Q: The target is an anti-sigma factor antagonist from Gemmobacter.

Target sequence: MHFATHILNGITFVTPDAARLDASTAPALREMLVGCLDAGAQSVVLDLTGVTFLDSSALGALIAAAKRAGRNGPFAVCGVQPAVARLFALTHMDRVFTVHPSKAEALARSTA

Starting minibinder: SDDKEEIRRIYKRAFREIYRELKDPKKYGLTDNQVEFAREIAEYLREAIREFGNDDEVDEMFDQL

Predicted starting complex, target first:
Amino acid sequence: MHFATHILNGITFVTPDAARLDASTAPALREMLVGCLDAGAQSVVLDLTGVTFLDSSALGALIAAAKRAGRNGPFAVCGVQPAVARLFALTHMDRVFTVHPSKAEALARSTA
Amino acid sequence: SDDKEEIRRIYKRAFREIYRELKDPKKYGLTDNQVEFAREIAEYLREAIREFGNDDEVDEMFDQL
Repeated sequence: MHFATHILNGITFVTPDAARLDASTAPALREMLVGCLDAGAQSVVLDLTGVTFLDSSALGALIAAAKRAGRNGPFAVCGVQPAVARLFALTHMDRVFTVHPSKAEALARSTA
Repeated sequence: SDDKEEIRRIYKRAFREIYRELKDPKKYGLTDNQVEFAREIAEYLREAIREFGNDDEVDEMFDQL
């Protein structure tokens, strides 16, 4: 599992190179997100635009990243496709981390 | 710290919302697969909450699931 990272306007965007995030990729996902936060990134956004499947292990990695990030703002996701959005709604993940409709929306929030 | 307690409250709120739905899945229209997914997420939330210290309320609720 590889991740592309791109820093724009102080936001570190992390983009998985796979369409599926599951138990086989969850440890690497967690290490990447937590690693960015440990390195002092002021804002980390996971770009889920290309992701069509996310299981409980992968969502657990996002919960761990949100916990590591602390208060609202340092960790968010964007580009959530309908199947993943349904899982986020089921589990009330909007309480745990911020969900932006798109990368453009995530960028707009960072300039405020 | 105040930040840790705020994060704990956020996670407990999400946990309590899932717990309420899992206690009456038919009321919320949950399929068996959705129940299993939600229960696994409740477990992850419980583990995250426990890193801030033991939480008897959360543990008791989870034991009922």

A: All structures and binding effects here are computed predictions, not laboratory measurements.

Q: The first step swaps binder glutamate 17 to glutamine and isoleucine 18 to glutamine. On the target, Glu17 hydrogen-bonds to His92 and salt-bridges Arg95, while Ile18 touches Thr91. What happens?

A: Computed binding drops sharply, with no reliable placement of the binder. Losing a charge pair and a nonpolar contact together may explain it. The starting design remains the reference, the best so far.

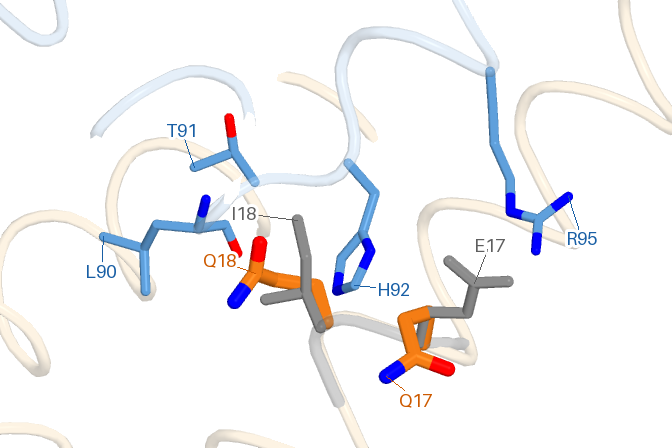
Glutamate 17 and isoleucine 18 to glutamine, overlaid on the reference pose, with old side chains gray, new ones orange, and target residues including Thr91, His92 and Arg95 blue. Throughout, dashed lines are the polar contacts of just the one model drawn; the text follows the consensus of the predictions, so the two can differ.

Q: What about alanine 14 to tyrosine with phenylalanine 37 to arginine? Ala14 grazes target His92, Arg95 and Val96; Phe37 lies against Asp55, Ser56, Leu59, Leu87 and Thr91.

A: The model finds binding far less likely and settles on no arrangement. Arginine probably suits the leucine-lined patch poorly, and tyrosine may be too bulky.

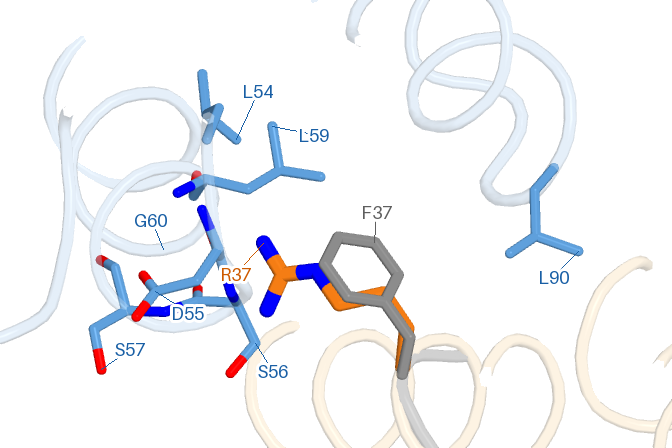
Phenylalanine 37 to arginine, overlaid on the reference pose near target Asp55, Ser56 and Leu59.

Q: Next come glutamine 34 to tryptophan and tyrosine 44 to leucine. Gln34 touches target Leu90, and Tyr44 covers Ser56, Ser57 and Gly60.

A: Predicted binding falls steeply, leaving the complex uncertain. A flat ring may cover those small residues better than leucine, though tryptophan could also be responsible.

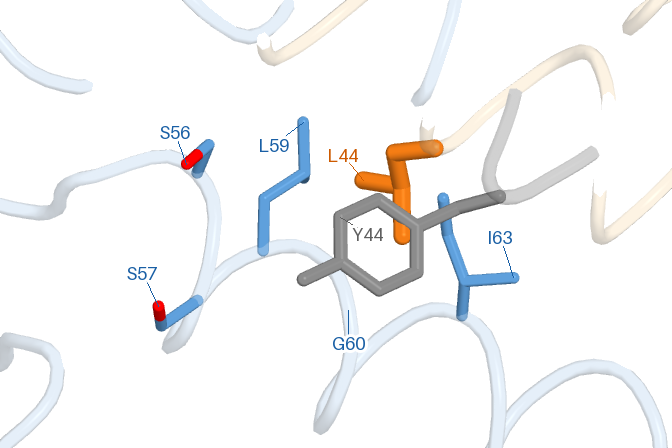
Tyrosine 44 to leucine beside target Ser56, Ser57 and Gly60.

Q: And isoleucine 10 to valine with alanine 14 to isoleucine? Both original residues brush target Arg95, and Ala14 also His92 and Val96.

A: Computed binding goes far down, without a dependable pose. Position 14 may lack room for a branched side chain.

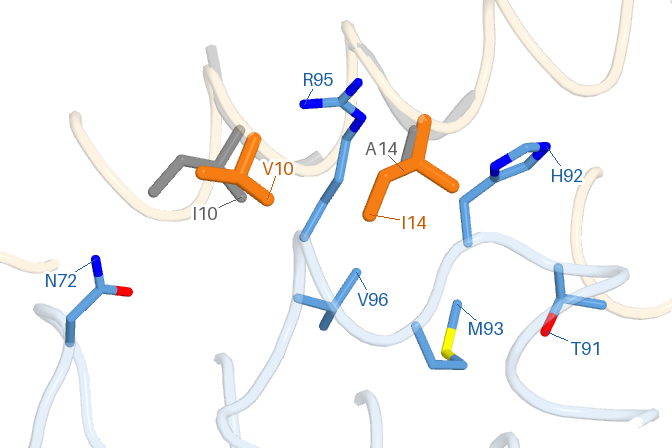
Isoleucine 10 to valine and alanine 14 to isoleucine, overlaid on the reference pose near target His92, Arg95 and Val96.

Q: This step takes glutamate 6 to aspartate and glutamate 51 to isoleucine. Glu6 just reaches target Arg71, and Glu51 salt-bridges Lys67.

A: Binding becomes much less likely, by the model. No clear complex emerges, perhaps because Lys67 loses its acidic partner.

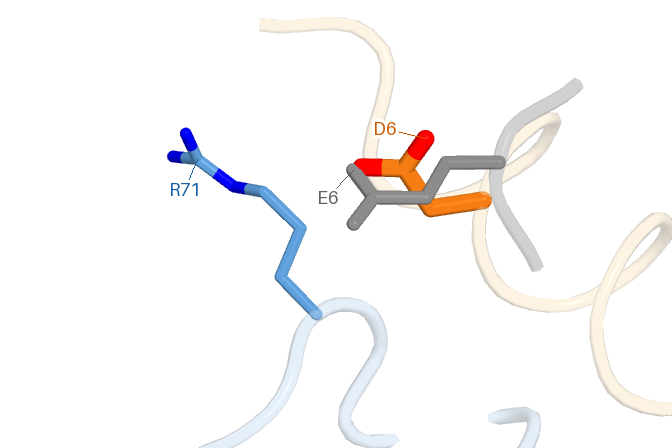
Glutamate 6 to aspartate, overlaid on the reference pose near target Arg71.

Q: How about phenylalanine 37 to leucine and glutamate 40 to alanine? Phe37 covers the patch around target Leu59 and Leu87; Glu40 hydrogen-bonds to Ser56.

A: There is a large loss in computed binding, and placement is unresolved. Leucine may underfill the patch, and alanine's side chain cannot hydrogen-bond.

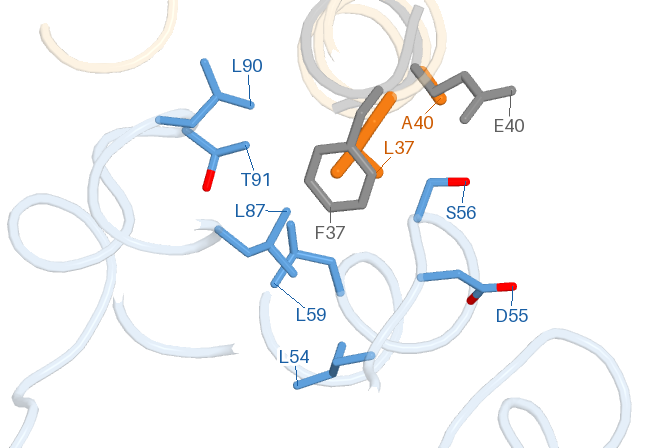
Phenylalanine 37 to leucine and glutamate 40 to alanine near target Ser56, Leu59 and Leu87.

Q: What of lysine 4 to glutamine and isoleucine 7 to methionine? Lys4 has no lasting contact, and Ile7 touches target Gly70.

A: Computed binding goes up, and both swaps enter the reference. Met7 reaches target Lys67, Gly70 and Arg71, while binder Ala48 leaves Lys67. Gln4 still lacks a steady partner, so methionine's flexible reach is a plausible cause, though it isn't isolated.

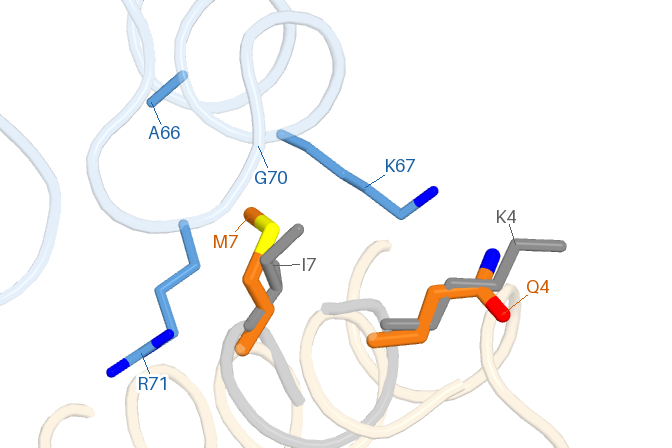
Lysine 4 to glutamine and isoleucine 7 to methionine near target Lys67, Gly70 and Arg71.

Q: From there, glutamate 6 to aspartate and glutamate 40 to phenylalanine? Glu6 now rests on target Arg71, and Glu40 still bonds to Ser56.

A: This design is far less likely to bind, by the model, which cannot place it reliably. Losing the Ser56 bond or shortening the acid near Arg71 could be the cost.

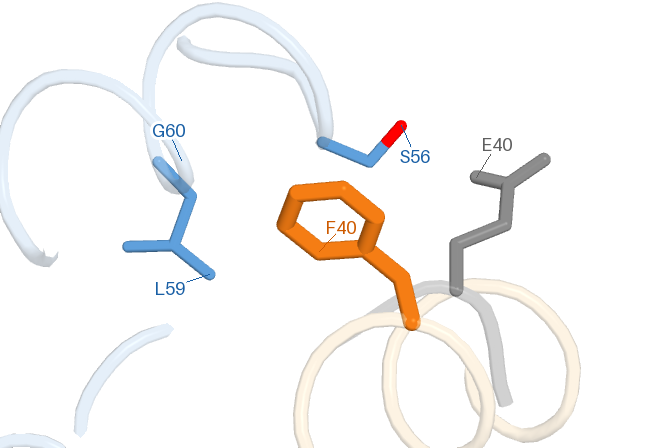
Glutamate 40 to phenylalanine beside target Ser56, Leu59 and Gly60.

Q: Take glutamate 6 to leucine and glutamate 51 to leucine. These acids meet target Arg71 and Lys67, respectively.

A: Modelled binding plunges, with no trustworthy pose. Nonpolar side chains probably make poor partners for these positive charges.

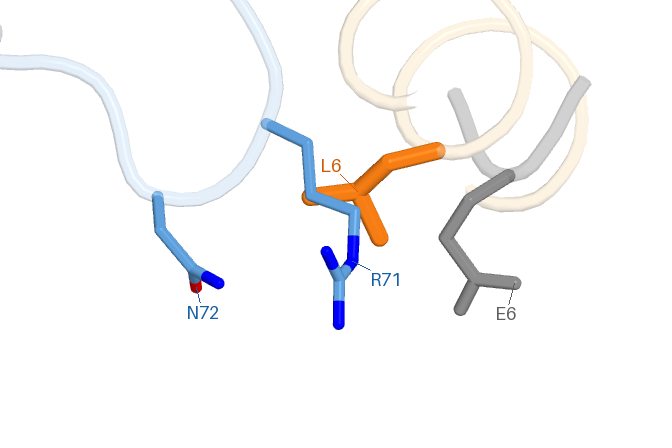
Glutamate 6 to leucine, overlaid on the reference pose near target Arg71 and Asn72.

Q: And glutamate 6 to serine with leucine 30 to glutamine? Glu6 contacts target Arg71; Leu30, in a binder loop, skims target Leu90.

A: Computed binding goes down sharply. Yet Ser6 still touches Arg71, and binder Gln30 and Phe37 settle against Leu90. Binder Asp3 stops packing against Arg71, but the contacts don't readily explain so large a fall.

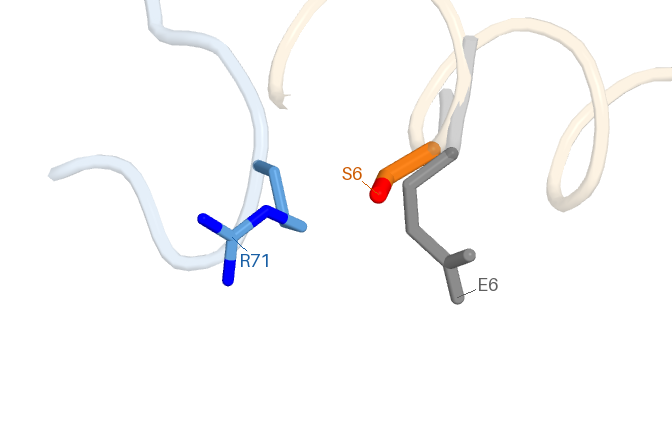
Glutamate 6 to serine beside target Arg71.

Q: The next step is alanine 14 to asparagine and isoleucine 41 to tyrosine. Ala14 lightly contacts target His92, Arg95 and Val96; Ile41 meets Ser56, Leu59 and Thr91.

A: The model rates binding less likely. Asn14 hydrogen-bonds to Arg95 and the backbone of Thr91 and His92. Tyr41 bonds to Thr91's backbone and reaches target Ile63 and Met93. However, binder Glu17 and Ile18 lose packing, suggesting that the larger residues displace their neighbours.

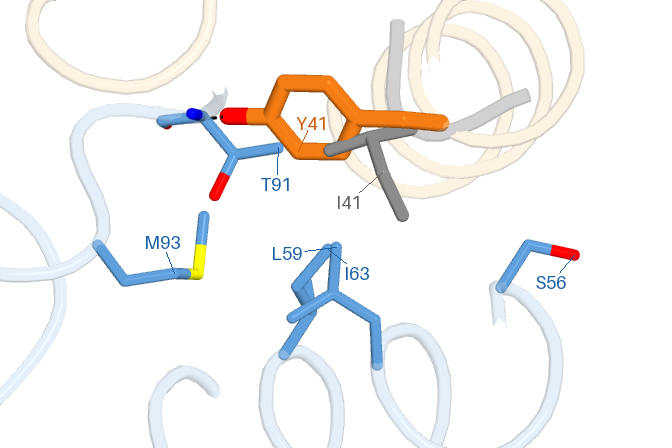
Isoleucine 41 to tyrosine among target Leu59, Ile63, Thr91 and Met93.

Q: What does isoleucine 18 to tyrosine do alone? Ile18 sits against target Thr91.

A: It greatly lowers computed binding and leaves the pose uncertain. Since the glutamine variant also fared poorly, albeit with another swap, this site probably prefers a compact nonpolar residue.

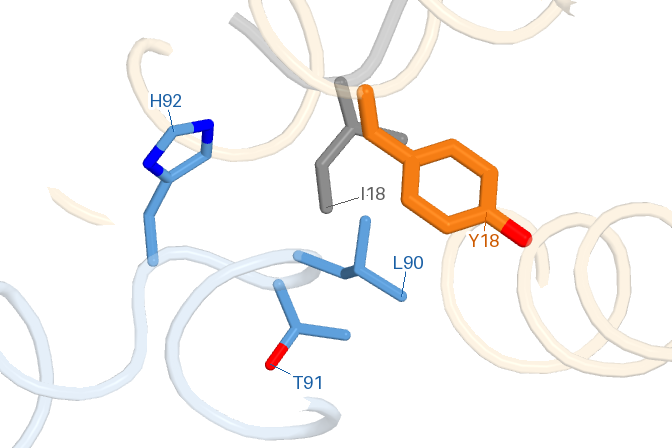
Isoleucine 18 to tyrosine near target Leu90, Thr91 and His92.

Q: Then methionine 7 to phenylalanine and glutamate 17 to methionine? Met7 touches target Lys67, Gly70 and Arg71; Glu17 pairs with His92 and Arg95.

A: Predicted binding declines. Phe7 keeps Gly70 and Arg71 but misses Lys67. Met17 touches both old partners without the hydrogen bond or salt bridge. Either swap could account for it.

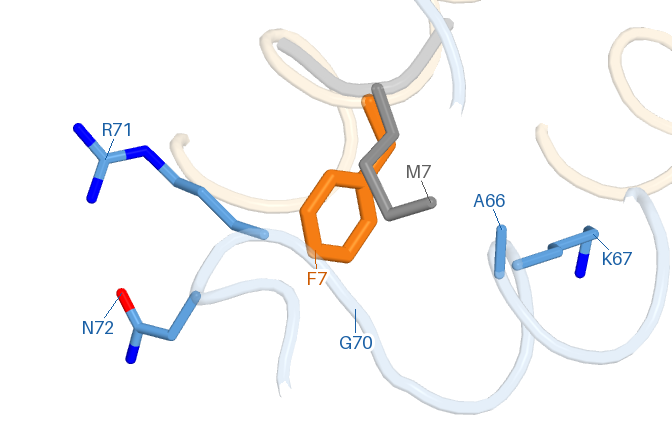
Methionine 7 to phenylalanine near target Lys67, Gly70 and Arg71.

Q: How does aspartate 3 to glycine fare? Asp3 forms a salt bridge with target Arg71.

A: The design is more likely to bind, by the model, and becomes the reference. Gly3 and Arg71 share a backbone-to-backbone hydrogen bond. Binder Gln4 now bonds to target Lys67's backbone, and binder Ile10 meets target Arg71 and Val96, although binder Met7, Arg13 and Glu17 shed some packing. Removing the side chain may let the backbones approach more closely.

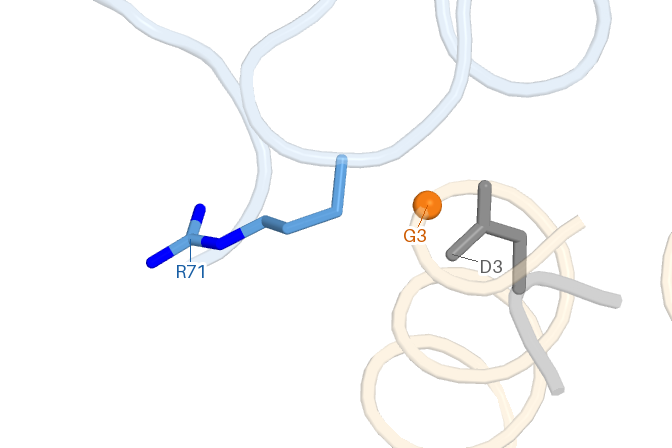
Aspartate 3 to glycine beside target Arg71.

Q: What about glutamine 4 to lysine and tyrosine 11 to asparagine? Gln4 bonds to the target backbone at Lys67 and Arg68. Tyr11 does so at Ile63 and Lys67, and lies against both and Val96.

A: Computed binding falls a long way, with no convincing complex. Asparagine is probably too short to replace the ring, and Gln4's bonds may be lost too.

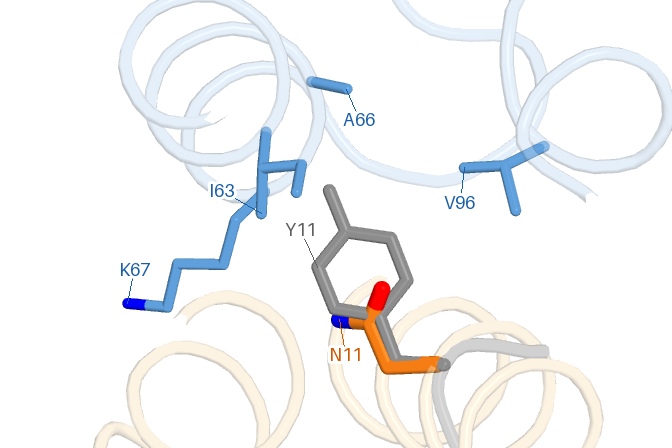
Tyrosine 11 to asparagine, overlaid on the reference pose near target Ile63, Lys67 and Val96.

Q: And isoleucine 10 to glutamate with isoleucine 41 to valine? Ile10 touches target Arg71 and Val96; Ile41 contacts Ser56, Leu59 and Thr91.

A: Computed binding rises, so the reference takes both swaps. Val41 keeps the same partners, Glu10 retains only Arg71, and binder Glu17 loses its hydrogen bond to target His92. Negative charge near Arg71 may help, but no salt bridge appears, and the contacts leave the gain unexplained.

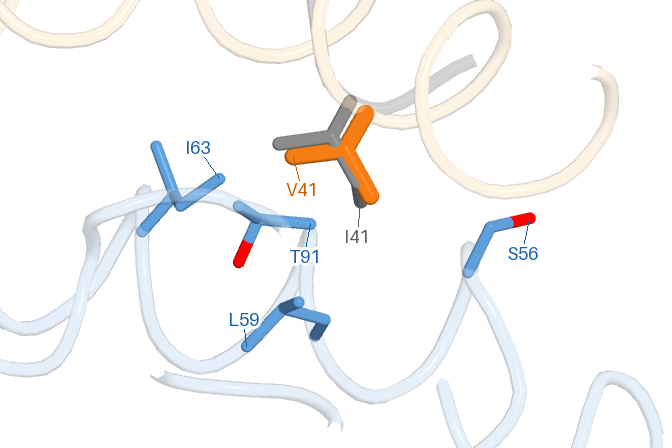
Isoleucine 41 to valine near target Ser56, Leu59 and Thr91.

Q: Which design is best overall?

A: That one, carrying Gly3, Gln4, Met7, Glu10 and Val41. Its interface is confidently modelled, and its computed binding is far above the starting design's.

Final sequence: SDGQEEMRREYKRAFREIYRELKDPKKYGLTDNQVEFAREVAEYLREAIREFGNDDEVDEMFDQL

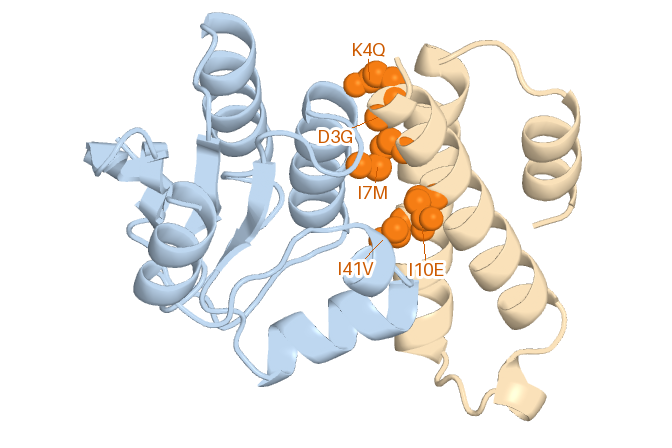
The whole final complex, target pale blue and binder pale orange, with side chains changed from the start as orange spheres.

Q: So what does this target want from a binder?

A: On the binder's first helix, the predictions favor glycine at 3 and glutamine at 4 for bonds to the target backbone, flexible methionine at 7, tyrosine at 11, and compact nonpolar residues at 14 and 18. On the second, they favor aromatic rings at 37 and 44 around a small branched residue at 41, covering the target surface near Ser56, Leu59 and Thr91.

They also favor binder glutamates: 6 and 10 by target Arg71, 17 by His92, 40 by Ser56 and 51 by Lys67. They disfavor removing those acids, shrinking the rings, or adding bulk at 14, 18 and 41. Most of these preferences come from paired swaps, so only those at 3 and 18 are isolated.